The target is a family 2 glycosyl transferase from Pseudodesulfovibrio. Its binding site is largely helical, with exposed nonpolar and aromatic side chains bordered by charged ones.

Target sequence: MGENTTTKPQFSVIIPVYDEAANINSTINHVAEVAQSHTVEIIVCDGGPGHETIAAIETPGVITIPSKPGRGIQLNTGAAHASGEILLFLHADTRLPSTAFQDIAHALSGASVAGAFSLAIDSSSIELKIIAWFANLRSRLERLPYGDQAHFVRTAVFRSLGGYAPIPIMEDVAFFKQINRQRLPISILAGKVTTSSRRWDKEGMVHRTLTNWWLRLRYAMGARPEDLVRHYRPHDSEAGQ

The starting design is a 68-residue minibinder: MTREEKLEIIAEEMQEFMEENDMSPKEFAEKLAYFFENFWDAYEWFNDALSSGNKEKFMEFFEEMLKE

Co-folded model of the target and the binder:
């Protein structure tokens, strides 16, 4: 009795942004369309210097939060405002499959406490398809899905683990590394999130991708983020560090 | 993770890729060969991960490859 005076959303979708004013409304509308009968709150956390992305949001009801730059900082800031039972961390240039919320709910109704989708890149290029295939294979073999695969987690578990580590890069790897150390069960879903190919330079796209995955793998094996950050391409980071 | 569990994951991912791209096993092998010919170090890391399961050796090899 008196358990809850307001309806609590099932999901909180946290979208870190940096200079995404041109895309953010499309992303918000997409999330709303995929949500269908699920109760979803959308939280946009803007690390851009003028916070122009949240100023461009047209959809009423979206929670907008100005933040310091840094993907981990932005994700944690968004999560601190979340009231949903499940957190979904979604990059602004990423599309969910139409069944996304059903699939997350199903995965977390069992033993799993966290997970991610598989990755697709929005391109007909066979090279980019093979890159995504390797990313998916590696994430399953290592149990280390990267943040571009859209992490999801029970909110209570996220908070009990202390959220994303306050490090300049590799916060996505650090989070699932902690889950693996505690032997917590996860699901990496066969359903795919689709990310934009516009971030990829044709001549260097494979080399850049392998370099970024190599840096993440070095971090997973013990390299310090401070030693890695000089090799990290800022264009490949949502945080703009 | 056991070798058998790793092989099952790999087989599943290969089957899904071929179905999604309307690709025969021969076509897929040809595309992988092209990719690995251009990125030999990725092939060696992939193969070591499957065979040894030794993450430390996998990382050391890629670290050496990335030196300039």
């Amino acid at each position: 009795m008196g358990e809850n005076t307001t309806t609590k959303p099932q999901f909180s979708v946290i979208i870190p942004v940096y200079d995404e004013a041109a895309n953010i409304n499309s992303t918000i509308n997409h999330v709303a369309e995929v949500a269908q009968s699920h109760t979803v709150e959308i939280i946009v956390c803007d690390g851009g210097p003028g916070h122009e992305t949240i100023a461009a949001i047209e959809t009423p009801g979206v929670i907008t939060i100005p933040s310091k730059p840094g993907r981990g900082i932005q994700l944690n800031t968004g999560a601190a405002h979340a009231s949903g039972e499940i957190l979904l961390f979604l990059h602004a240039d990423t599309r969910l499959p139409s069944t996304a919320f059903q699939d997350i709910a199903h995965a977390l109704s069992g033993a799993s406490v966290a997970g991610a989708f598989s990755l697709a890149i929005d391109s007909s290029s066979i090279e980019l398809k093979i890159i995504a295939w390797f990313a998916n294979l590696r994430s399953r073999l290592e149990r280390l899905p990267y943040g571009d695969q859209a992490h999801f987690v029970r909110t209570a578990v996220f908070r009990s683990l202390g959220g994303y580590a306050p490090i300049p890069i590799m916060e996505d790897v650090a989070f699932f590394k902690q889950i693996n150390r505690q032997r917590l069960p996860i699901s990496i879903l066969a359903g795919k999130v689709t990310t934009s190919s516009r971030r990829w330079d044709k001549e260097g796209m494979v080399h850049r991708t392998l370099t970024n995955w190599w840096l993440r793998l070095r971090y997973a094996m013990g390299a310090r983020p401070e030693d890695l950050v000089r090799h990290y391409r800022p264009h490949d980071s949502e945080a703009g560090q | 993770m056991t070798r058998e569990e790793k092989l099952e994951i790999i087989a599943e991912e290969m089957q899904e890729f071929m179905e999604e791209n309307d690709m025969s096993p021969k076509e897929f092998a040809e595309k992988l060969a092209y990719f690995f010919e251009n990125f030999w170090d990725a092939y060696e890391w992939f193969n070591d991960a499957l065979s040894s399961g030794n993450k430390e050796k996998f990382m050391e090899f890629f670290e050496e490859m990335l030196k300039e």

The site runs along target residues I126 to E142 and includes K192 on a strand and a helical patch around W214. All structures and outcomes here are computed predictions, plausible but untested by experiment. Each variant is made from the working design, the best so far, and replaces it only by improving on it.

## Variant 1: F28N+E56A

Binder F28, in helix 2, rests against target W133, while E56 in helix 4 has no lasting contact. The computed result is weaker binding. The variant cannot be placed reliably on the target. Small, polar asparagine probably covers tryptophan poorly, although E56A may contribute.

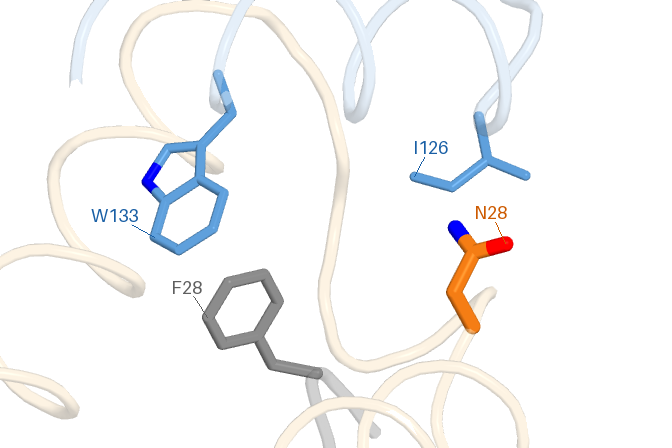
F28N near target I126 and W133, with the old side chain gray, the new one orange and target residues blue. Here and below, any dashes link polar atoms that lie close in one sampled model; some don't hold up in repeat predictions, and the text doesn't count them.

## Variant 2: K6I+I9W

In binder helix 1, K6 touches target L141, and I9 touches R140 and L141. This pair is predicted to weaken the interaction. No dependable pose emerges. Tryptophan may be too bulky for position 9, but its effect cannot be separated from that of K6I.

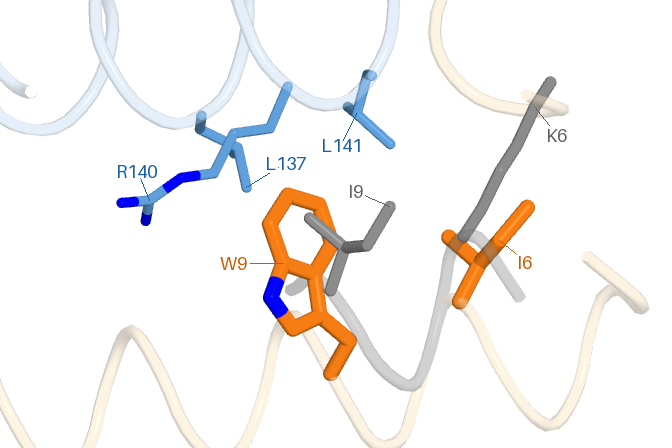
K6I and I9W beside target L137, R140 and L141.

## Variant 3: K55F+F62M

Neither K55 nor F62, both in binder helix 4, consistently touches the target. Once they are mutated, the binder is expected to grip more loosely than the working design. Its placement becomes uncertain, and the contacts offer no explanation.

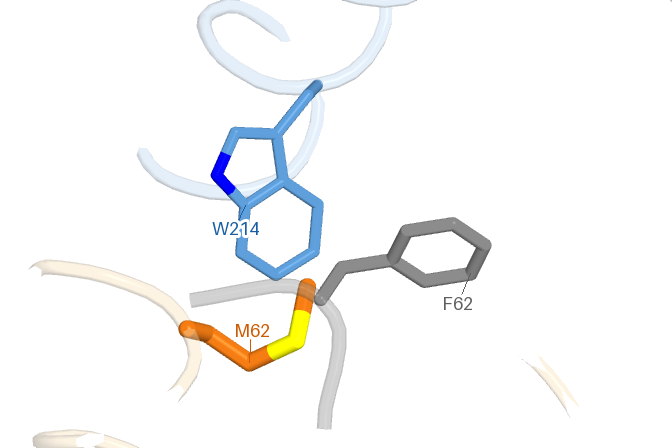
F62M, shown with target W214.

## Variant 4: I9D

Consider I9D alone, which replaces the binder isoleucine lying against target R140 and L141. Predicted affinity is lowered, and the pose is unresolved. Aspartate might pair with arginine, but it cannot supply a hydrocarbon surface for leucine. Together with I9W, this suggests that position 9 suits a medium-sized aliphatic residue.

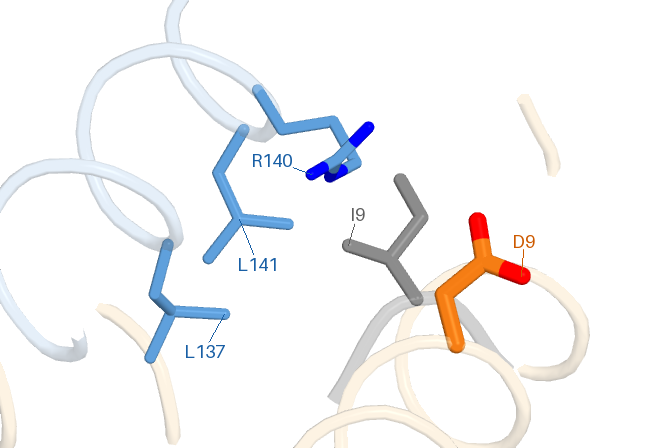
I9D beside target L137, R140 and L141.

## Variant 5: K6F+F17Y+F46W

Binder K6 meets target L141, F17 lies among I126, K129, I130 and W133, and F46 in helix 3 contacts F134 and L137. With these mutations, affinity will probably fall sharply. The model finds no convincing arrangement. Each replacement is larger, so crowding is plausible, but no single mutation can be blamed.

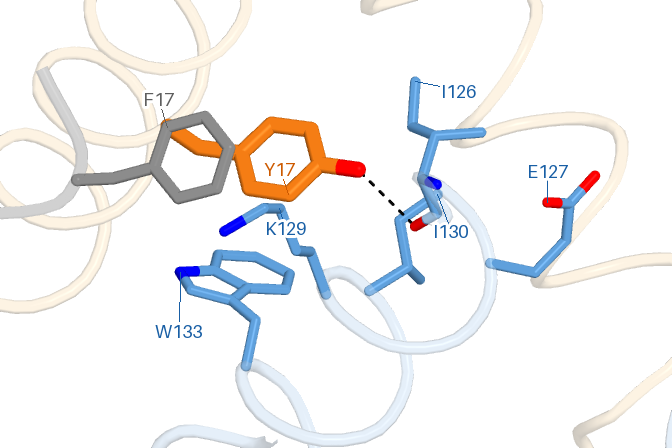
F17Y among target I126, E127, K129, I130 and W133.

## Variant 6: I10M+K55V

Binder I10, in helix 1, leans on target L137, while K55 has no regular partner. The calculation gives weaker binding, with no trustworthy pose. Flexible methionine may fit less snugly than isoleucine, or valine, a poor helix former, may unsettle helix 4.

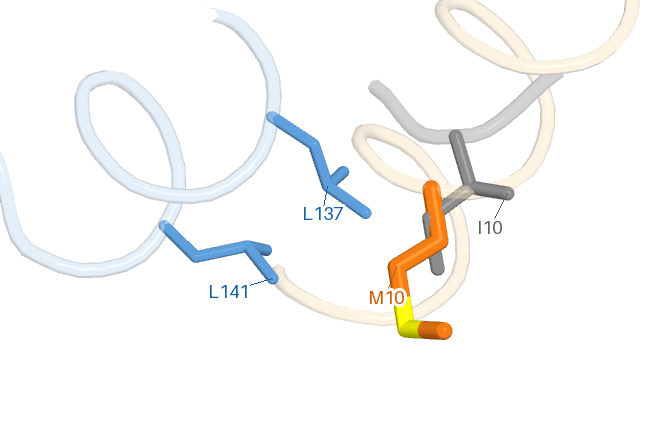
I10M near target L137 and L141.

## Variant 7: K6R+F39H+W45Y

Binder K6 touches target L141, loop residue F39 touches V206 and L210, and W45 in helix 3 touches W214. These mutations are predicted to strengthen the interaction, and the variant becomes the working design.

In a shifted pose, R6 and Y45 keep their predecessors' partners. H39 retains V206, leaves L210, and both contacts and hydrogen-bonds to target E127. Binder F35 also reaches E127, while F46 loses L137. A polar ring beside a carboxylate is a reasonable source of the gain, though the three mutations share the credit.

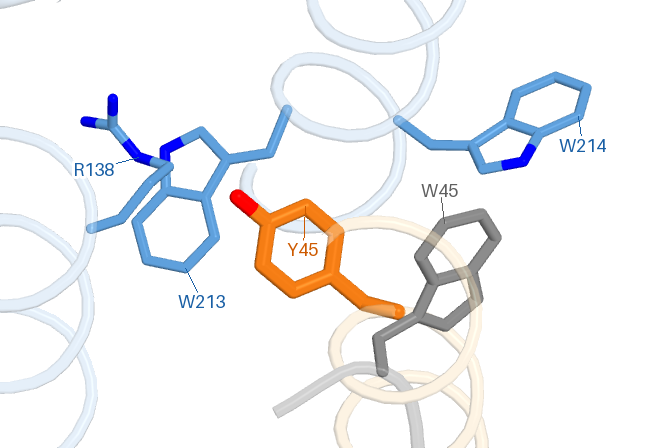
W45Y beside target R138, W213 and W214.

## Variant 8: D48E+F62M

Binder D48, in helix 3, makes no persistent contact, while F62 now lies against target W133. Once both are changed, the modelled grip is looser than the working design's. The binder moves, and E48 reaches target W214, but M62 falls out of contact. Losing the aromatic ring may outweigh the new contact. F62M also appeared in variant 3, another predicted loss, though never alone.

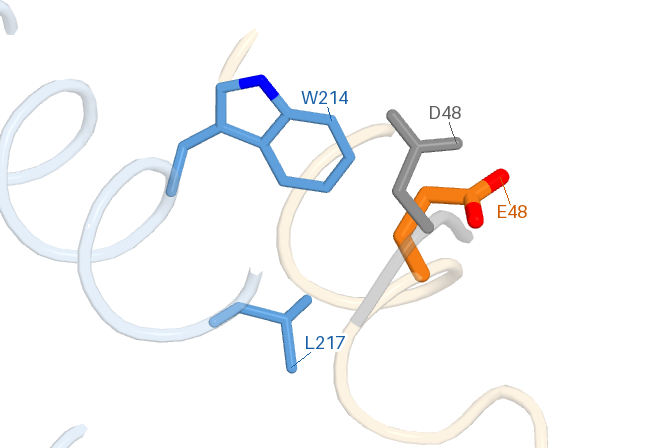
D48E near target W214 and L217.

## Variant 9: E20G+Y45L

Binder E20, in helix 1, forms a salt bridge with target K192, and Y45 sits against W214. Relative to the working design, predicted affinity is lowered. The docking is uncertain. Glycine removes the charge and tends to loosen helices, while leucine lacks tyrosine's flat ring. Either could matter.

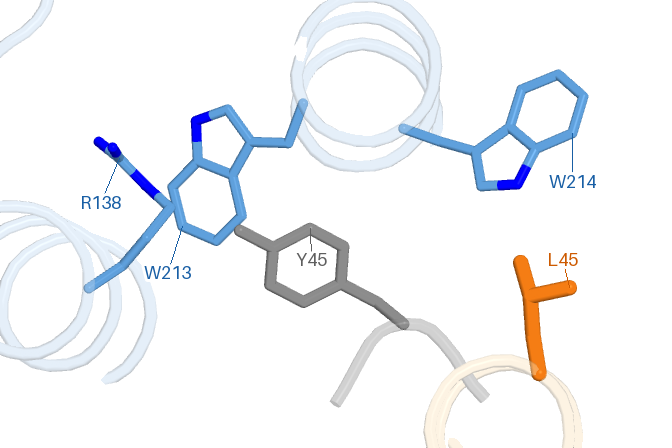
Y45L beside target R138, W213 and W214.

## Variant 10: R6Q+E12A

In binder helix 1, R6 contacts target L141 and E12 pairs with R140. With both replaced, affinity is expected to decrease greatly. No pose stands out as credible. Alanine cannot form the salt bridge, which is a likely cost, but R6Q may add to it.

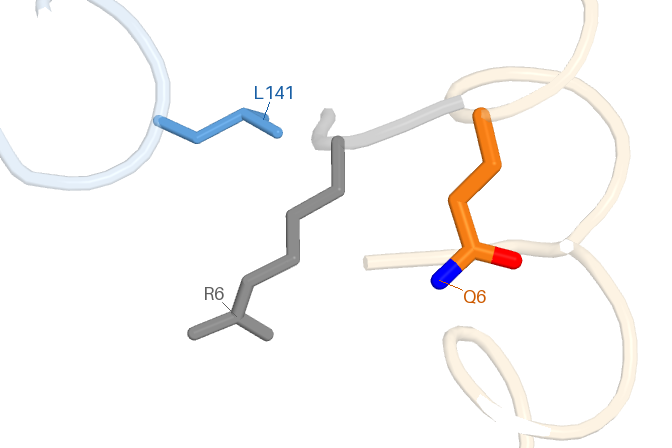
R6Q next to target L141.

## Variant 11: D48E+A49S

Neither D48 nor A49, neighbors in binder helix 3, holds a stable contact. The computed result is much tighter binding, and both mutations enter the working design.

The pose adjusts, with E48 against target W214 and S49 against R138 and L217. Binder Y45 gains a hydrogen bond to target Y146, E16 a salt bridge to K192, and L32 a contact with W133, while K31 leaves I126. Glutamate's extra methylene probably helps it reach the tryptophan, and serine offers a small polar group near arginine. D48E also appeared in variant 8, so its value may depend on the accompanying mutation, and A49S is never tested alone.

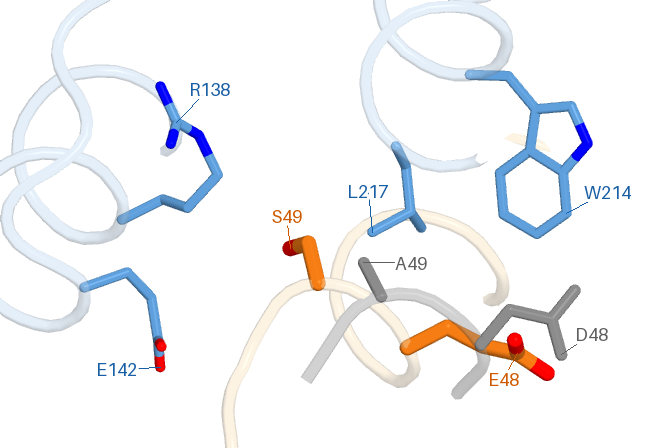
D48E and A49S with target R138, E142, W214 and L217.

## Variant 12: E13W+Y45I

Binder E13, in helix 1, forms a salt bridge with target R140, touches L137 and has a backbone hydrogen bond with W133. Y45 now hydrogen-bonds to R138 and Y146 and nestles against W213, W214 and L217. Replacing both is predicted to weaken the interaction severely. The binder has no well-defined position, probably because the mutations remove a charge pair and a bonding hydroxyl at two well-connected sites.

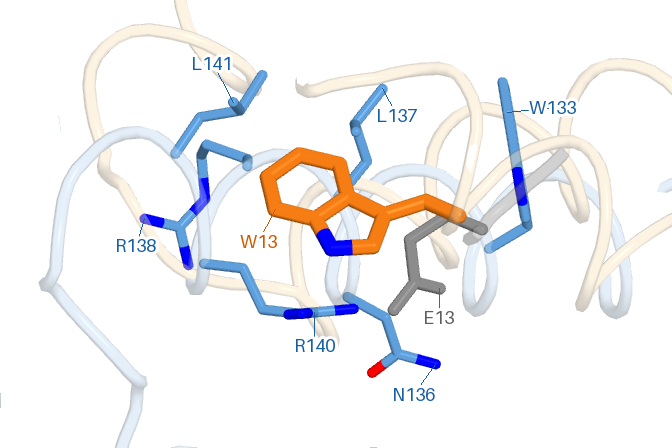
E13W among target W133, N136, L137, R138, R140 and L141.

## Variant 13: M14F

Binder M14, in helix 1, lies against target W133. Once it becomes phenylalanine, the binder is expected to grip more tightly, and this variant becomes the working design. The pose shifts, but F14 keeps the same partner. A rigid aromatic ring probably matches the broad tryptophan surface better than a flexible chain does.

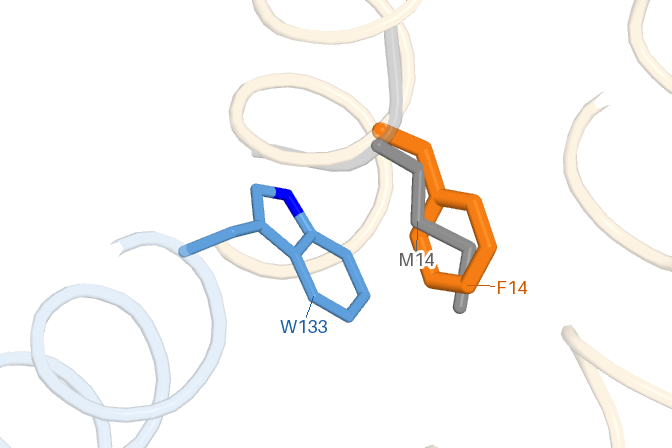
M14F beside target W133.

## Variant 14: F17A

Consider F17A, which trims the binder ring lying among target I126, K129, I130 and W133 to a methyl group. Predicted affinity is greatly lowered, and the pose can no longer be assigned with confidence. Alanine likely leaves this nonpolar patch uncovered. Tyrosine also accompanied a large predicted loss in variant 5, so phenylalanine may be a close fit.

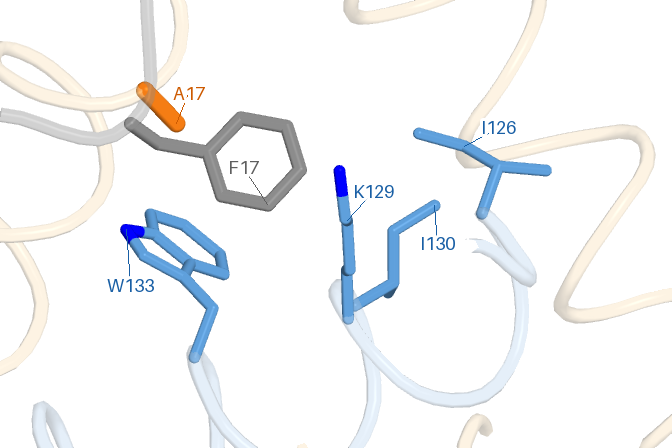
F17A among target I126, K129, I130 and W133.

## Variant 15: E13R

Binder E13 contacts target W133 and L137 and pairs with R140. If its charge is reversed, affinity will probably drop steeply. R13 keeps the backbone hydrogen bond with W133 and touches N136, L137 and R140, but places positive charge beside positive charge. Binder E12 also loses its bridge to R140, S49 leaves R138, and S51 loses a backbone hydrogen bond with E142.

New contacts, from binder M1 to target R143, R6 to L141 and F46 to L137, evidently do not compensate. Both E13R and E13W remove the acid, suggesting that its pairing with R140 matters.

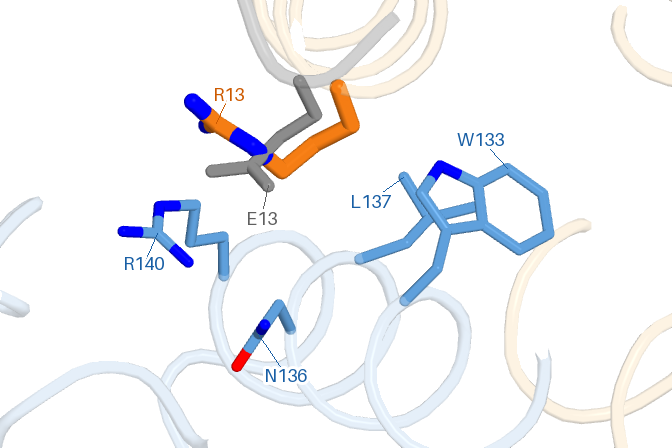
E13R beside target W133, N136, L137 and R140.

## The final design and its interface

The best design is variant 13, carrying K6R+M14F+F39H+W45Y+D48E+A49S. It is predicted to bind far better than the starting design, with a confidently modelled interface.

Final sequence: MTREERLEIIAEEFQEFMEENDMSPKEFAEKLAYFFENHWDAYEYFNESLSSGNKEKFMEFFEEMLKE

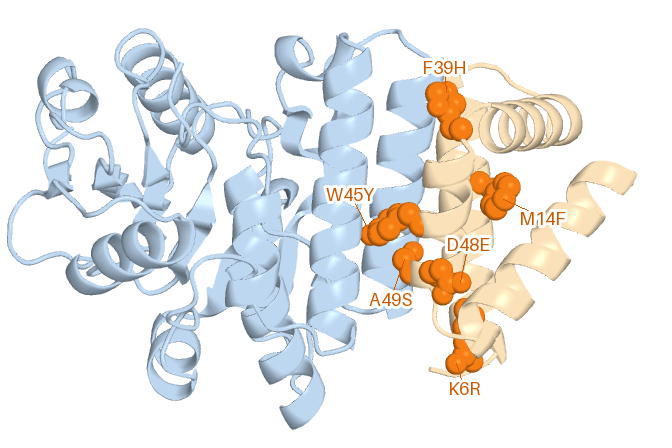
The final complex, with the target pale blue, the binder pale orange and side chains that differ from the start as orange spheres.

The predictions favor an aromatic and aliphatic center. Binder F14, F17, F28, L32 and F58 gather around target W133, while F35, F36 and F46 extend coverage across I130, I131 and F134. Single mutations support phenylalanine at positions 14 and 17, and isoleucine over aspartate at position 9, beside target L141.

Around this center, they favor complementary polar groups: binder glutamates at 12 and 13 for target R140, and at 16 and 20 for K192. Support from combined mutations extends to histidine at 39 for E127, tyrosine at 45 for R138, Y146 and the W214 patch, and glutamate and serine at 48 and 49.

The clearest things to avoid are positive charge facing R140, an acid at position 9 and a small side chain at 17. More tentatively, the predictions disfavor aliphatic replacements for Y45, loss of the ring at 28 or 62, and extra bulk at 9, 17 or 46.